Reading a designed binder against an RNA cyclic phosphodiesterase, one change at a time

The target is an RNA 2',3'-cyclic phosphodiesterase from Actinomycetes, and the sequence used here may be one domain of it. Enzymes of this family typically carry two histidine-x-threonine motifs in their active site. The binder is a small protein of 63 residues. Structures and outcomes alike are computed by a prediction model, not measured, and real binding may differ.

Target sequence: MRLFVAVVPPDEVLDELAEHIEPRREAGPEIRWTDRHQWHVTLAFLGVVPERRLDDLTEALADSAARRDHLVLRLAGAGTFPNPYAARVLWAGVEQLRGDLGKVASGIRAASNRAGATPDGTRFHPHVTLGRFHRPTEATRWIRTFDVLEGRAWTVTRLQLVESHLGEGRERRPRYETLAEIDLGARR
Starting binder sequence: MDEERKELIERIYEALEEARREFRRDNGEPSPEEIFEIQAIVEKRFGDEDLVFEVFLEMYQNF

Predicted complex (target, then binder):
């Protein structure tokens, strides 16, 4: 099973983001825009996890999250990976208004590793992927377009354990299936 | 055909994981730029840049 742990913004935040993205879908033919149901903030990518580990993994994630406070986040600004001059990914930034998202992510990654689901070791850079470039692209105009993003705040009370089904979605995009909701702060 | 595509996806996954492990062994944790360099090498190996890129982005949900 290909798994990751994420924060999925609530519908009102996703609706607001969609109002910024929809007018630009046709103006950016170089961008393969992500679908609304794919918008998320990844905390840990776990890769291929054997199904037999799922129960132990879910329990470990719940224990880690239970000790963390609720977060208050908003979407703010834009950027690219790996850089703006040869960009492959366009993203919306995540601003922390309350709590420590990096500490939550570190705890989730450590819990996953102890449960035998070794997380990806790349540095944590919280974001929501808006679209992807098929070729390295000069994208500073897109950064300017979305740099004025200033989303409404929301309270994060739970995380999602998500299975990714590569090539099974619309236009061969990944299909995401939430396997578990993981509560923050149950032991605070 | 669907089975051939699934097998190709798995081979790309394995190639990306292997390339990343080799990088870590020799250099430590990669920067975002270095991860995209690793991905570009695997793209050349498989010749299907779009599929390799999709598998890469799925593996590295930080992007």
């Amino acid at each position: 099973m290909r798994l990751f742990v994420a924060v999925v913004p609530p519908d009102e935040v996703l609706d607001e983001l969609a109002e910024h993205i929809e007018p630009r879908r046709e103006a950016g033919p170089e961008i393969r825009w992500t679908d609304r149901h794919q918008w998320h903030v990844t905390l840990a990518f776990l890769g291929v996890v054997p199904e037999r580990r799922l129960d132990d993994l879910t329990e470990a994630l719940a224990d880690s999250a239970a000790r963390r406070d609720h977060l208050v986040l908003r979407l703010a600004g834009a950027g690219t990976f790996p850089n703006p001059y040869a960009a492959r990914v366009l993203w919306a930034g995540v601003e922390q208004l309350r709590g420590d998202l990096g500490k939550v992510a570190s705890g989730i990654r450590a819990a996953s590793n102890r449960a035998g689901a070794t997380p990806d070791g790349t540095r944590f850079h919280p974001h929501v992927t808006l679209g992807r470039f098929h070729r390295p692209t000069e994208a500073t105009r897109w950064i300017r377009t979305f740099d004025v993003l200033e989303g409404r705040a929301w309270t994060v009370t739970r995380l999602q354990l998500v299975e990714s089904h590569l090539g099974e979605g619309r236009e061969r995009r990944p299909r995401y299936e939430t396997l578990a909701e993981i509560d923050l702060g149950a032991r605070r | 055909m669907d089975e051939e595509r699934k097998e190709l996806i798995e081979r790309i996954y394995e190639a990306l994981e292997e390339a990343r492990r080799e990088f870590r062994r020799d250099n430590g944790e990669p920067s975002p730029e270095e991860i995209f360099e690793i991905q570009a090498i695997v793209e050349k190996r498989f010749g299907d840049e779009d599929l390799v890129f999709e598998v890469f982005l799925e593996m590295y949900q930080n992007f």

The site on the target is rich in positive charge, with R2, R88, R109, R123, R132 and R135 all in or near it. Between them lie greasy surfaces, chiefly F45, F81, P82 and V89, and one acid, D120, beside the loop residues G121 and T122. The starting binder meets this surface with three helices and a short tail. Each design below alters the current lead, the best version so far.

Good or bad for binding: Q to P at position 61? This residue sits in the binder's tail, where Q61 packs against the target's F4, T42 and F45, and its backbone hydrogen-bonds to T42.

Prediction: Good, by a large margin, so P61 joins the current lead. P61 still packs on the target's F4 and F45, and its backbone now hydrogen-bonds to both H40 and T42. A likely reason is that proline is less polar than glutamine and stiffer, which suits a tail lying against two phenylalanines.

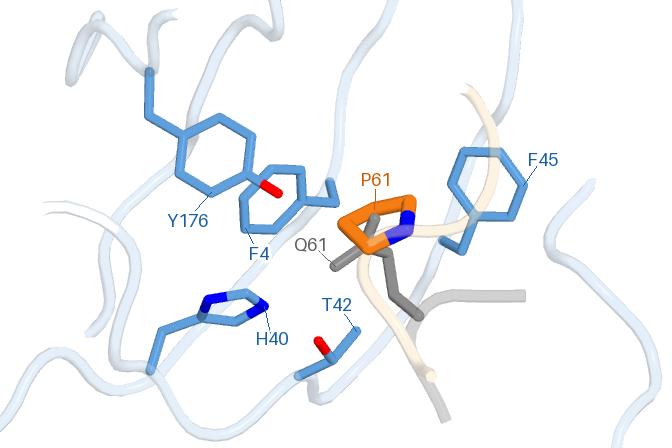
Q to P at position 61, with the old side chain in gray, the new one in orange and target residues including F4, H40, T42 and F45 in blue. In every panel, a dashed line is a polar contact in that particular model; the text follows the consensus of the predictions, so the two can differ.

Can M to L at position 1 together with L to H at position 57 be regarded as beneficial for engagement of the target? M1 makes only slight contact with the target's R172. L57, on the third helix, packs against the target's R32 and R132.

Prediction: No, it is strongly detrimental, and the current lead stays. H57 gains a hydrogen bond to the target's R132 but no longer packs on R32, while L1 has no steady contact. Histidine is more polar than leucine and can carry positive charge, which may sit poorly among arginines. The two changes are not separated here.

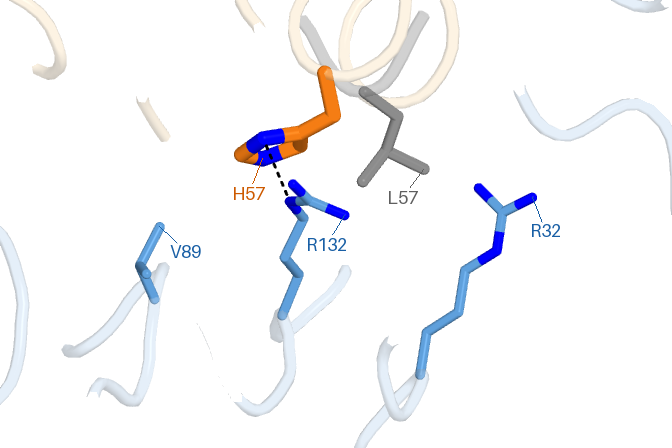
L to H at position 57, near the target's R32, V89 and R132.

Does the binder bind the target better with N to G at position 62? N62 is in the tail. Its side chain packs on the target's T42 and F45 and hydrogen-bonds to D120, while its backbone hydrogen-bonds to H127.

Prediction: No, much worse, and the lead is unchanged. G62 keeps the backbone bond to the target's H127 and adds one to T129, but glycine has no side chain to reach T42, F45 or D120. The lost hydrogen bond to D120 is a plausible part of the cost.

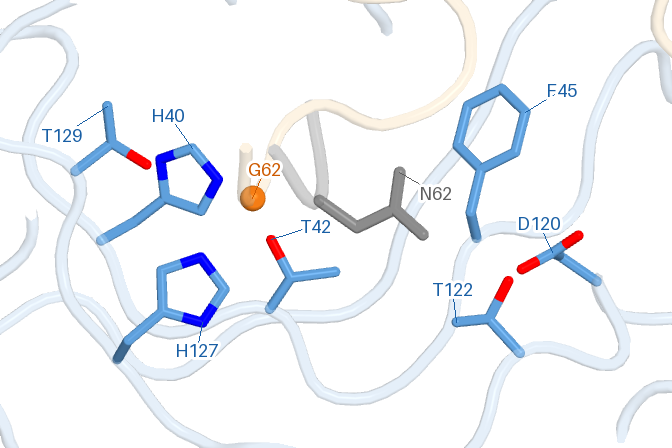
N to G at position 62, with target residues including T42, F45, D120, H127 and T129.

If you can, please tell me: with R to L at position 24 and L to H at position 57, does the binder become less sticky toward the target? R24, on the first helix, packs on the target's G121, and L57 again lies against R32 and R132.

Prediction: Yes, far less sticky, so neither change is kept. L24 finds no steady partner, and H57 again trades packing on the target's R32 for a hydrogen bond to R132. Contacts from the binder's P30 and I35 to the target's T122 also disappear. The polarity of histidine may again be at fault, but R24 changes too, so the blame cannot be assigned.

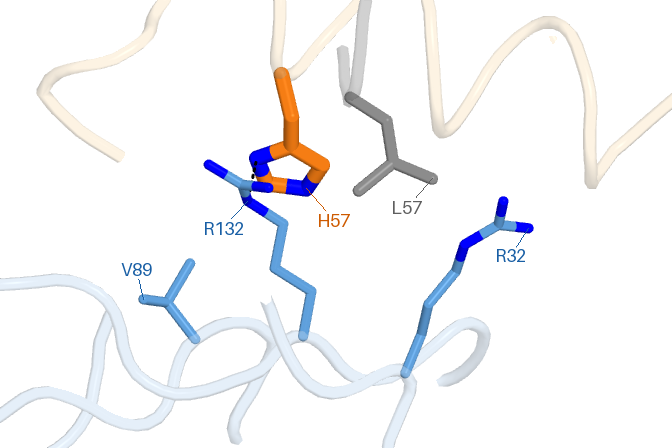
L to H at position 57, beside the target's R32, V89 and R132.

Good or bad for binding: E to Y at position 33? E33 is on the second helix and packs on the target's P82.

Prediction: Bad, and the current lead stands. Locally Y33 looks richer, packing on the target's F81, P82 and H125 and hydrogen-bonding to H125. Yet the binder's R24, P30 and I35 lose their packing on the target's G121 and T122. Perhaps the bulky ring gains its contacts at the expense of that neighboring loop, though the contacts alone do not settle it.

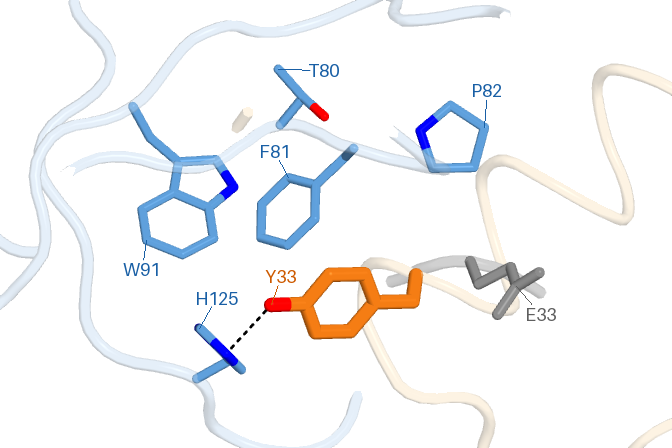
E to Y at position 33, near the target's F81, P82 and H125.

Can R to L at position 20 be regarded as beneficial for engagement of the target? R20, on the first helix, forms a salt bridge with the target's D120.

Prediction: No, it is strongly detrimental, and R20 stays. L20 makes no steady contact. Leucine carries no charge, so the target's acid probably loses its partner. The binder's D50 also loses its salt bridge with the target's R135.

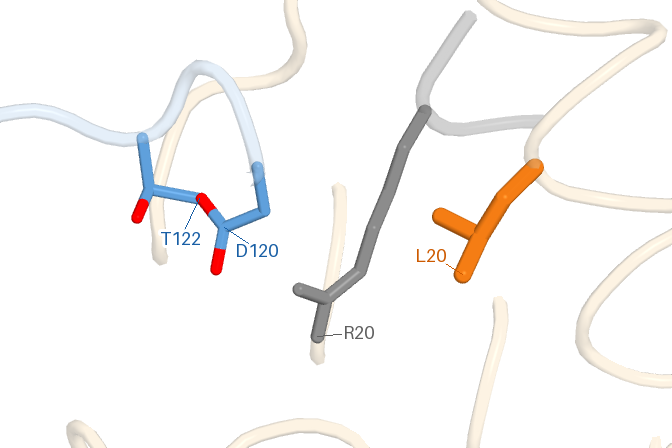
R to L at position 20, near the target's D120 and T122.

Does the binder bind the target better with Q to M at position 39? Q39 is on the second helix and makes only slight contact with the target's R88.

Prediction: No, worse, so Q39 remains in the lead. M39 does pack on the target's R88, but elsewhere the binder's E49 loses its salt bridge with R135, and R24 and I35 lose their packing. The new contact at position 39 does not explain the result; the losses farther away may.

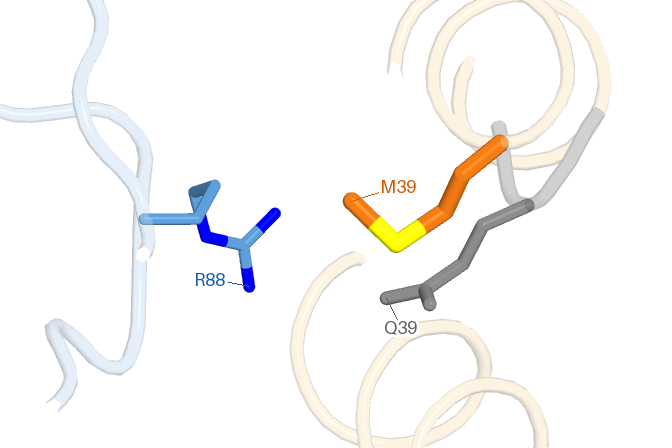
Q to M at position 39, beside the target's R88.

If you can, please tell me: with Y to R at position 13, Q to L at position 39 and E to M at position 49, does the binder become less sticky toward the target? Y13 only grazes the target's R2, F45 and G47, and Q39 only grazes R88. E49, on the third helix, forms a salt bridge with R135.

Prediction: No, it becomes stickier, and all three changes enter the current lead. The binder shifts on the target. R13 has no steady contact, L39 packs on the target's R88, and M49 packs on R135 in place of the salt bridge. Several older contacts to G121 and T122 are lost, so the contact list does not account for the gain, and no single change can claim it.

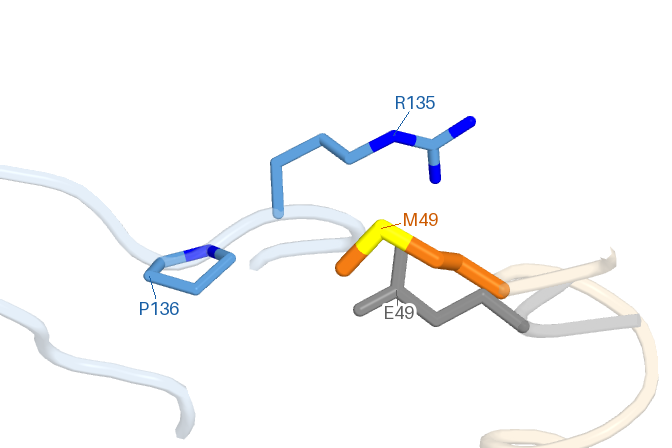
E to M at position 49, near the target's R135 and P136.

Good or bad for binding: E to D at position 34, F to Q at position 36 and P to M at position 61? E34 barely reaches the target's R123. F36, on the second helix, packs on F81, P82, R88 and V89, and P61 packs on F45.

Prediction: Bad, by a wide margin, and the lead is kept as it was. The binder moves, Q36 hydrogen-bonds to the target's N83 and packs on A86, D34 has no steady contact, and M61 packs on F81. Replacing an aromatic ring with a polar side chain probably suits this greasy patch badly, but three changes arrive together.

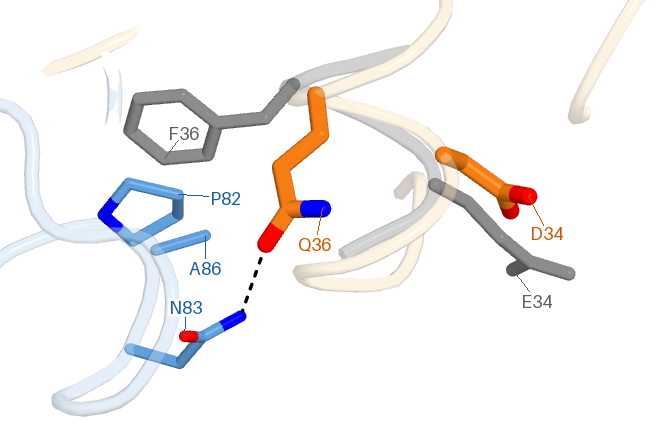
F to Q at position 36 and E to D at position 34, with the old binder laid onto the new pose near the target's P82, N83 and A86.

Can E to L at position 43 be regarded as beneficial for engagement of the target? E43, on the second helix, forms a salt bridge with the target's R88.

Prediction: No, it is inconsequential, and E43 is retained. L43 barely meets the target's R88, as expected for a side chain without charge. Elsewhere, however, the binder's E54 forms a salt bridge with the target's R132 and M49 packs on R32, which may offset the loss.

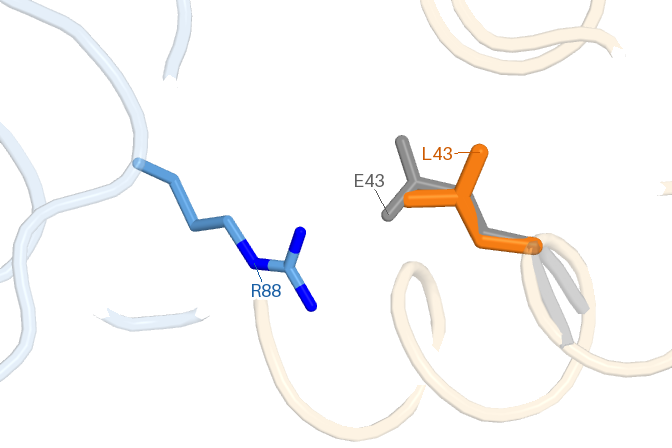
E to L at position 43, with the old binder laid onto the new pose near the target's R88.

Does the binder bind the target better with E to N at position 29, L to D at position 57 and F to S at position 63? E29 packs on the target's G121 and its backbone hydrogen-bonds to R123. L57 packs on R132. F63, the last residue of the tail, packs on F81, and its backbone hydrogen-bonds to R132.

Prediction: No, much worse, and none of the three is carried forward. The model gives no reliable placement of this variant, so there are no new contacts to read. Two greasy side chains become polar at once, which probably weakens the packing, though the share of each change is unknown.

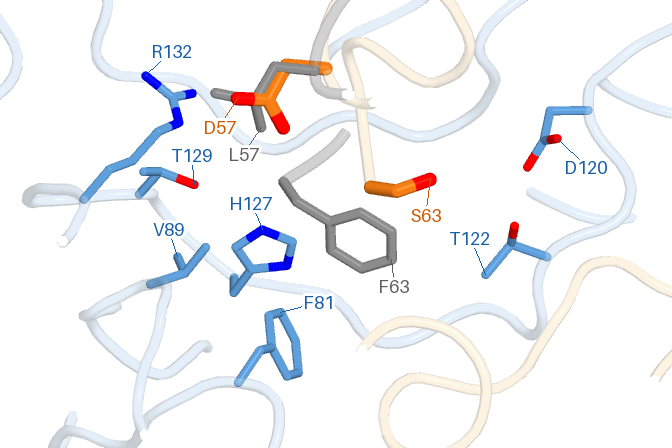
F to S at position 63 and L to D at position 57, with the variant laid onto the earlier design's pose near target residues including F81, V89 and R132.

If you can, please tell me: with P to L at position 30 and I to M at position 35, does the binder become less sticky toward the target? P30, in the loop before the second helix, shares a backbone hydrogen bond with the target's R123. I35 barely touches T122.

Prediction: No, it becomes stickier, and both changes join the current lead. L30 now shares backbone hydrogen bonds with both G121 and R123 of the target, while M35 still only brushes T122. Leucine leaves the backbone freer than proline does, which may help, but the pair is not tested separately.

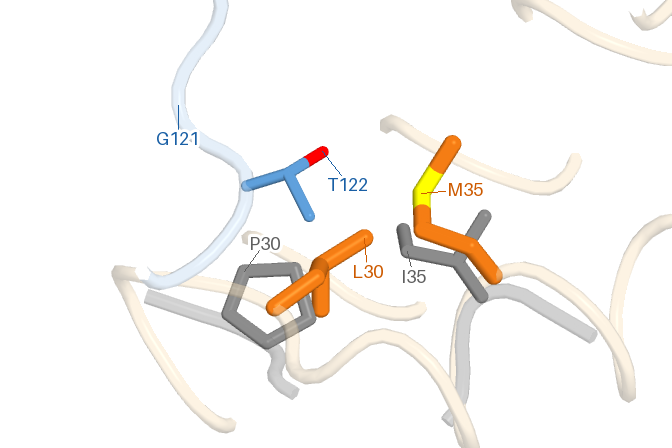
P to L at position 30 and I to M at position 35, near the target's G121 and T122.

Good or bad for binding: F to N at position 36, D to E at position 50 and F to M at position 53? F36 packs on the target's F81, P82, R88 and V89. D50, on the third helix, forms a salt bridge with R135, and F53, on the same helix, packs on R88 and R132.

Prediction: Bad, by a wide margin, so the lead does not move. The binder shifts. N36 keeps only P82 as a packing partner and hydrogen-bonds to the target's R88, E50 turns to H134, and M53 packs on R88 alone. Losing aromatic surface is a likely contributor, but the three changes cannot be told apart.

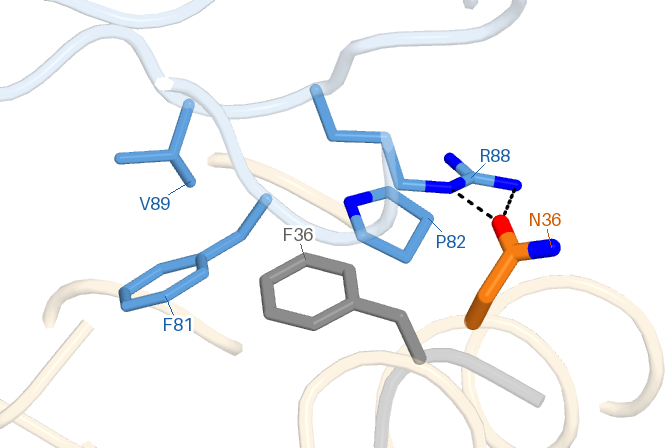
F to N at position 36, near the target's F81, P82, R88 and V89.

Can E to D at position 58 be regarded as beneficial for engagement of the target? E58, on the third helix, packs on the target's L166, and its backbone hydrogen-bonds to R2.

Prediction: No, it is inconsequential, and E58 stays. D58 keeps both contacts. The two side chains carry the same charge and differ only modestly in length, which fits the unchanged outcome.

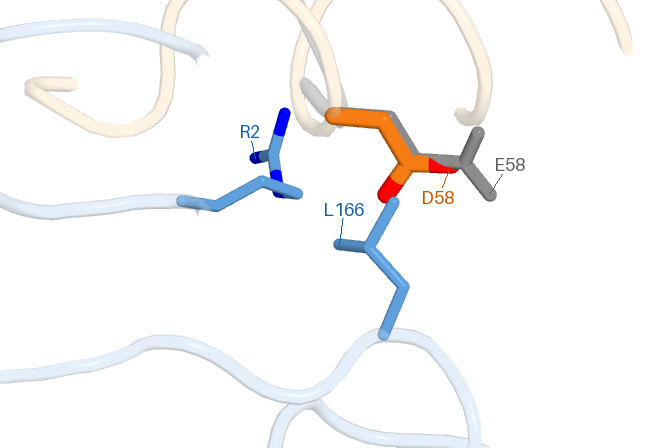
E to D at position 58, near the target's R2 and L166.

Does the binder bind the target better with E to S at position 43 and Y to R at position 60? E43 forms a salt bridge with the target's R88, and Y60, in the tail, barely touches D120.

Prediction: No, much worse, and the lead is unchanged. The variant has no dependable predicted placement, so its contacts cannot be read. Losing the charge at position 43 was tolerated with leucine, which casts some suspicion on R60, a new positive charge facing an arginine-rich site. That remains a guess, since serine is not leucine and the changes come as a pair.

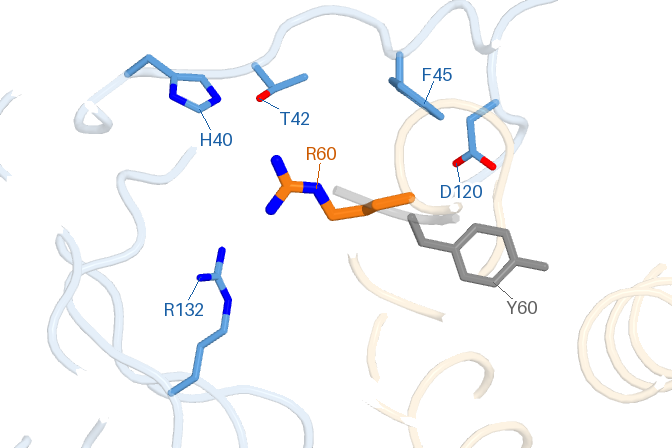
Y to R at position 60, with the variant laid onto the earlier design's pose near target residues including T42, F45, D120 and R132.

If you can, please tell me: with D to E at position 50 and N to G at position 62, does the binder become less sticky toward the target? D50 forms a salt bridge with the target's R135. N62 packs on T42, and its backbone hydrogen-bonds to H127.

Prediction: No, equally sticky, and the current lead is retained. E50 only grazes the target's H134, while G62 keeps the backbone bond to H127. The binder's R20 trades its salt bridge with D120 for a hydrogen bond to that residue's backbone. The surviving backbone bond may help explain why so little changes.

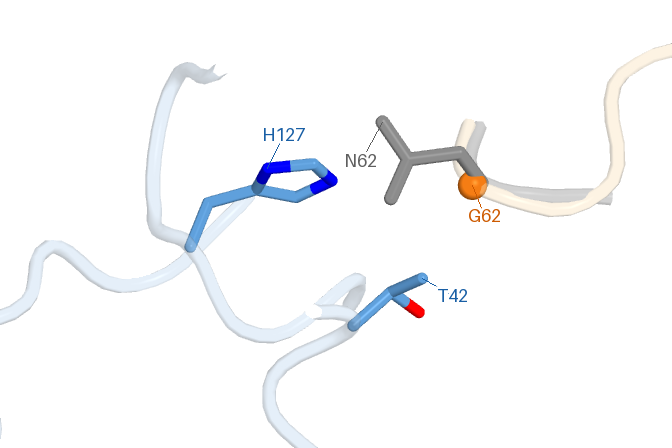
N to G at position 62, near the target's T42 and H127.

Good or bad for binding: N to G at position 62, on its own? In the current lead, N62 packs on the target's T42 and its backbone hydrogen-bonds to H127.

Prediction: Neither good nor bad, so N62 stays. G62 loses the packing on T42 but keeps the bond to H127. The same change was costly earlier, when the N62 side chain also hydrogen-bonded to the target's D120. The current lead lacks that bond, so glycine probably has less to lose.

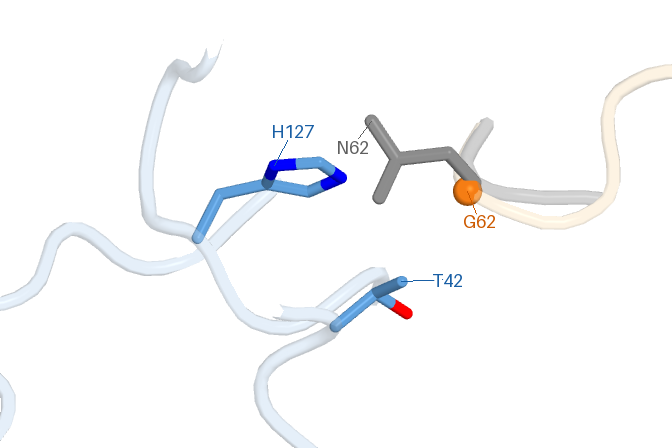
N to G at position 62 as a single change, near the target's T42 and H127.

The best design overall is therefore the lead set by L30 and M35, which also carries P61, R13, L39 and M49. It is predicted to bind far better than the starting binder.

Best binder sequence: MDEERKELIERIREALEEARREFRRDNGELSPEEMFEILAIVEKRFGDMDLVFEVFLEMYPNF

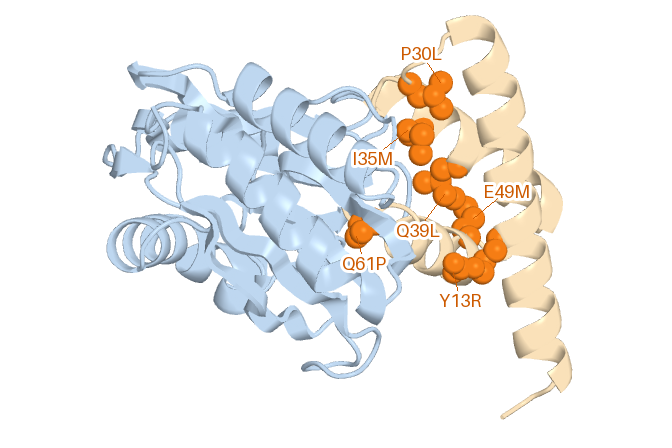
The whole complex, with the target in pale blue, the binder in pale orange and the side chains that differ from the start as orange spheres.

What does this target want from a binder? The predictions favor a positive side chain at position 20, where R20 pairs with the target's D120; uncharged leucine there is costly. They favor greasy side chains facing the target's F81, P82, R88, V89 and R132: F36, F53, L57 and F63. Every polar replacement tried at positions 36, 57 and 63 fares far worse, though always alongside other changes, and F53 was altered only in such a group. At position 61, proline is clearly preferred to glutamine, while methionine appears only in a failed trio.

Negative side chains suit the target's arginines, but not all are essential. E43 faces R88, yet leucine does about as well; D50 faces R135, yet glutamate is tolerated alongside G62. At position 58, aspartate matches glutamate. Position 62 depends on context: asparagine matters when its side chain reaches D120 and much less when it does not. L30 with M35, and R13 with L39 and M49, are favored as sets, with individual credit unknown.

The predictions advise against removing the charge at position 20, putting polar groups into the greasy patch, or trusting a new local contact by itself. Y33 and M39 both gain contacts where they sit, and both designs are still predicted to bind worse.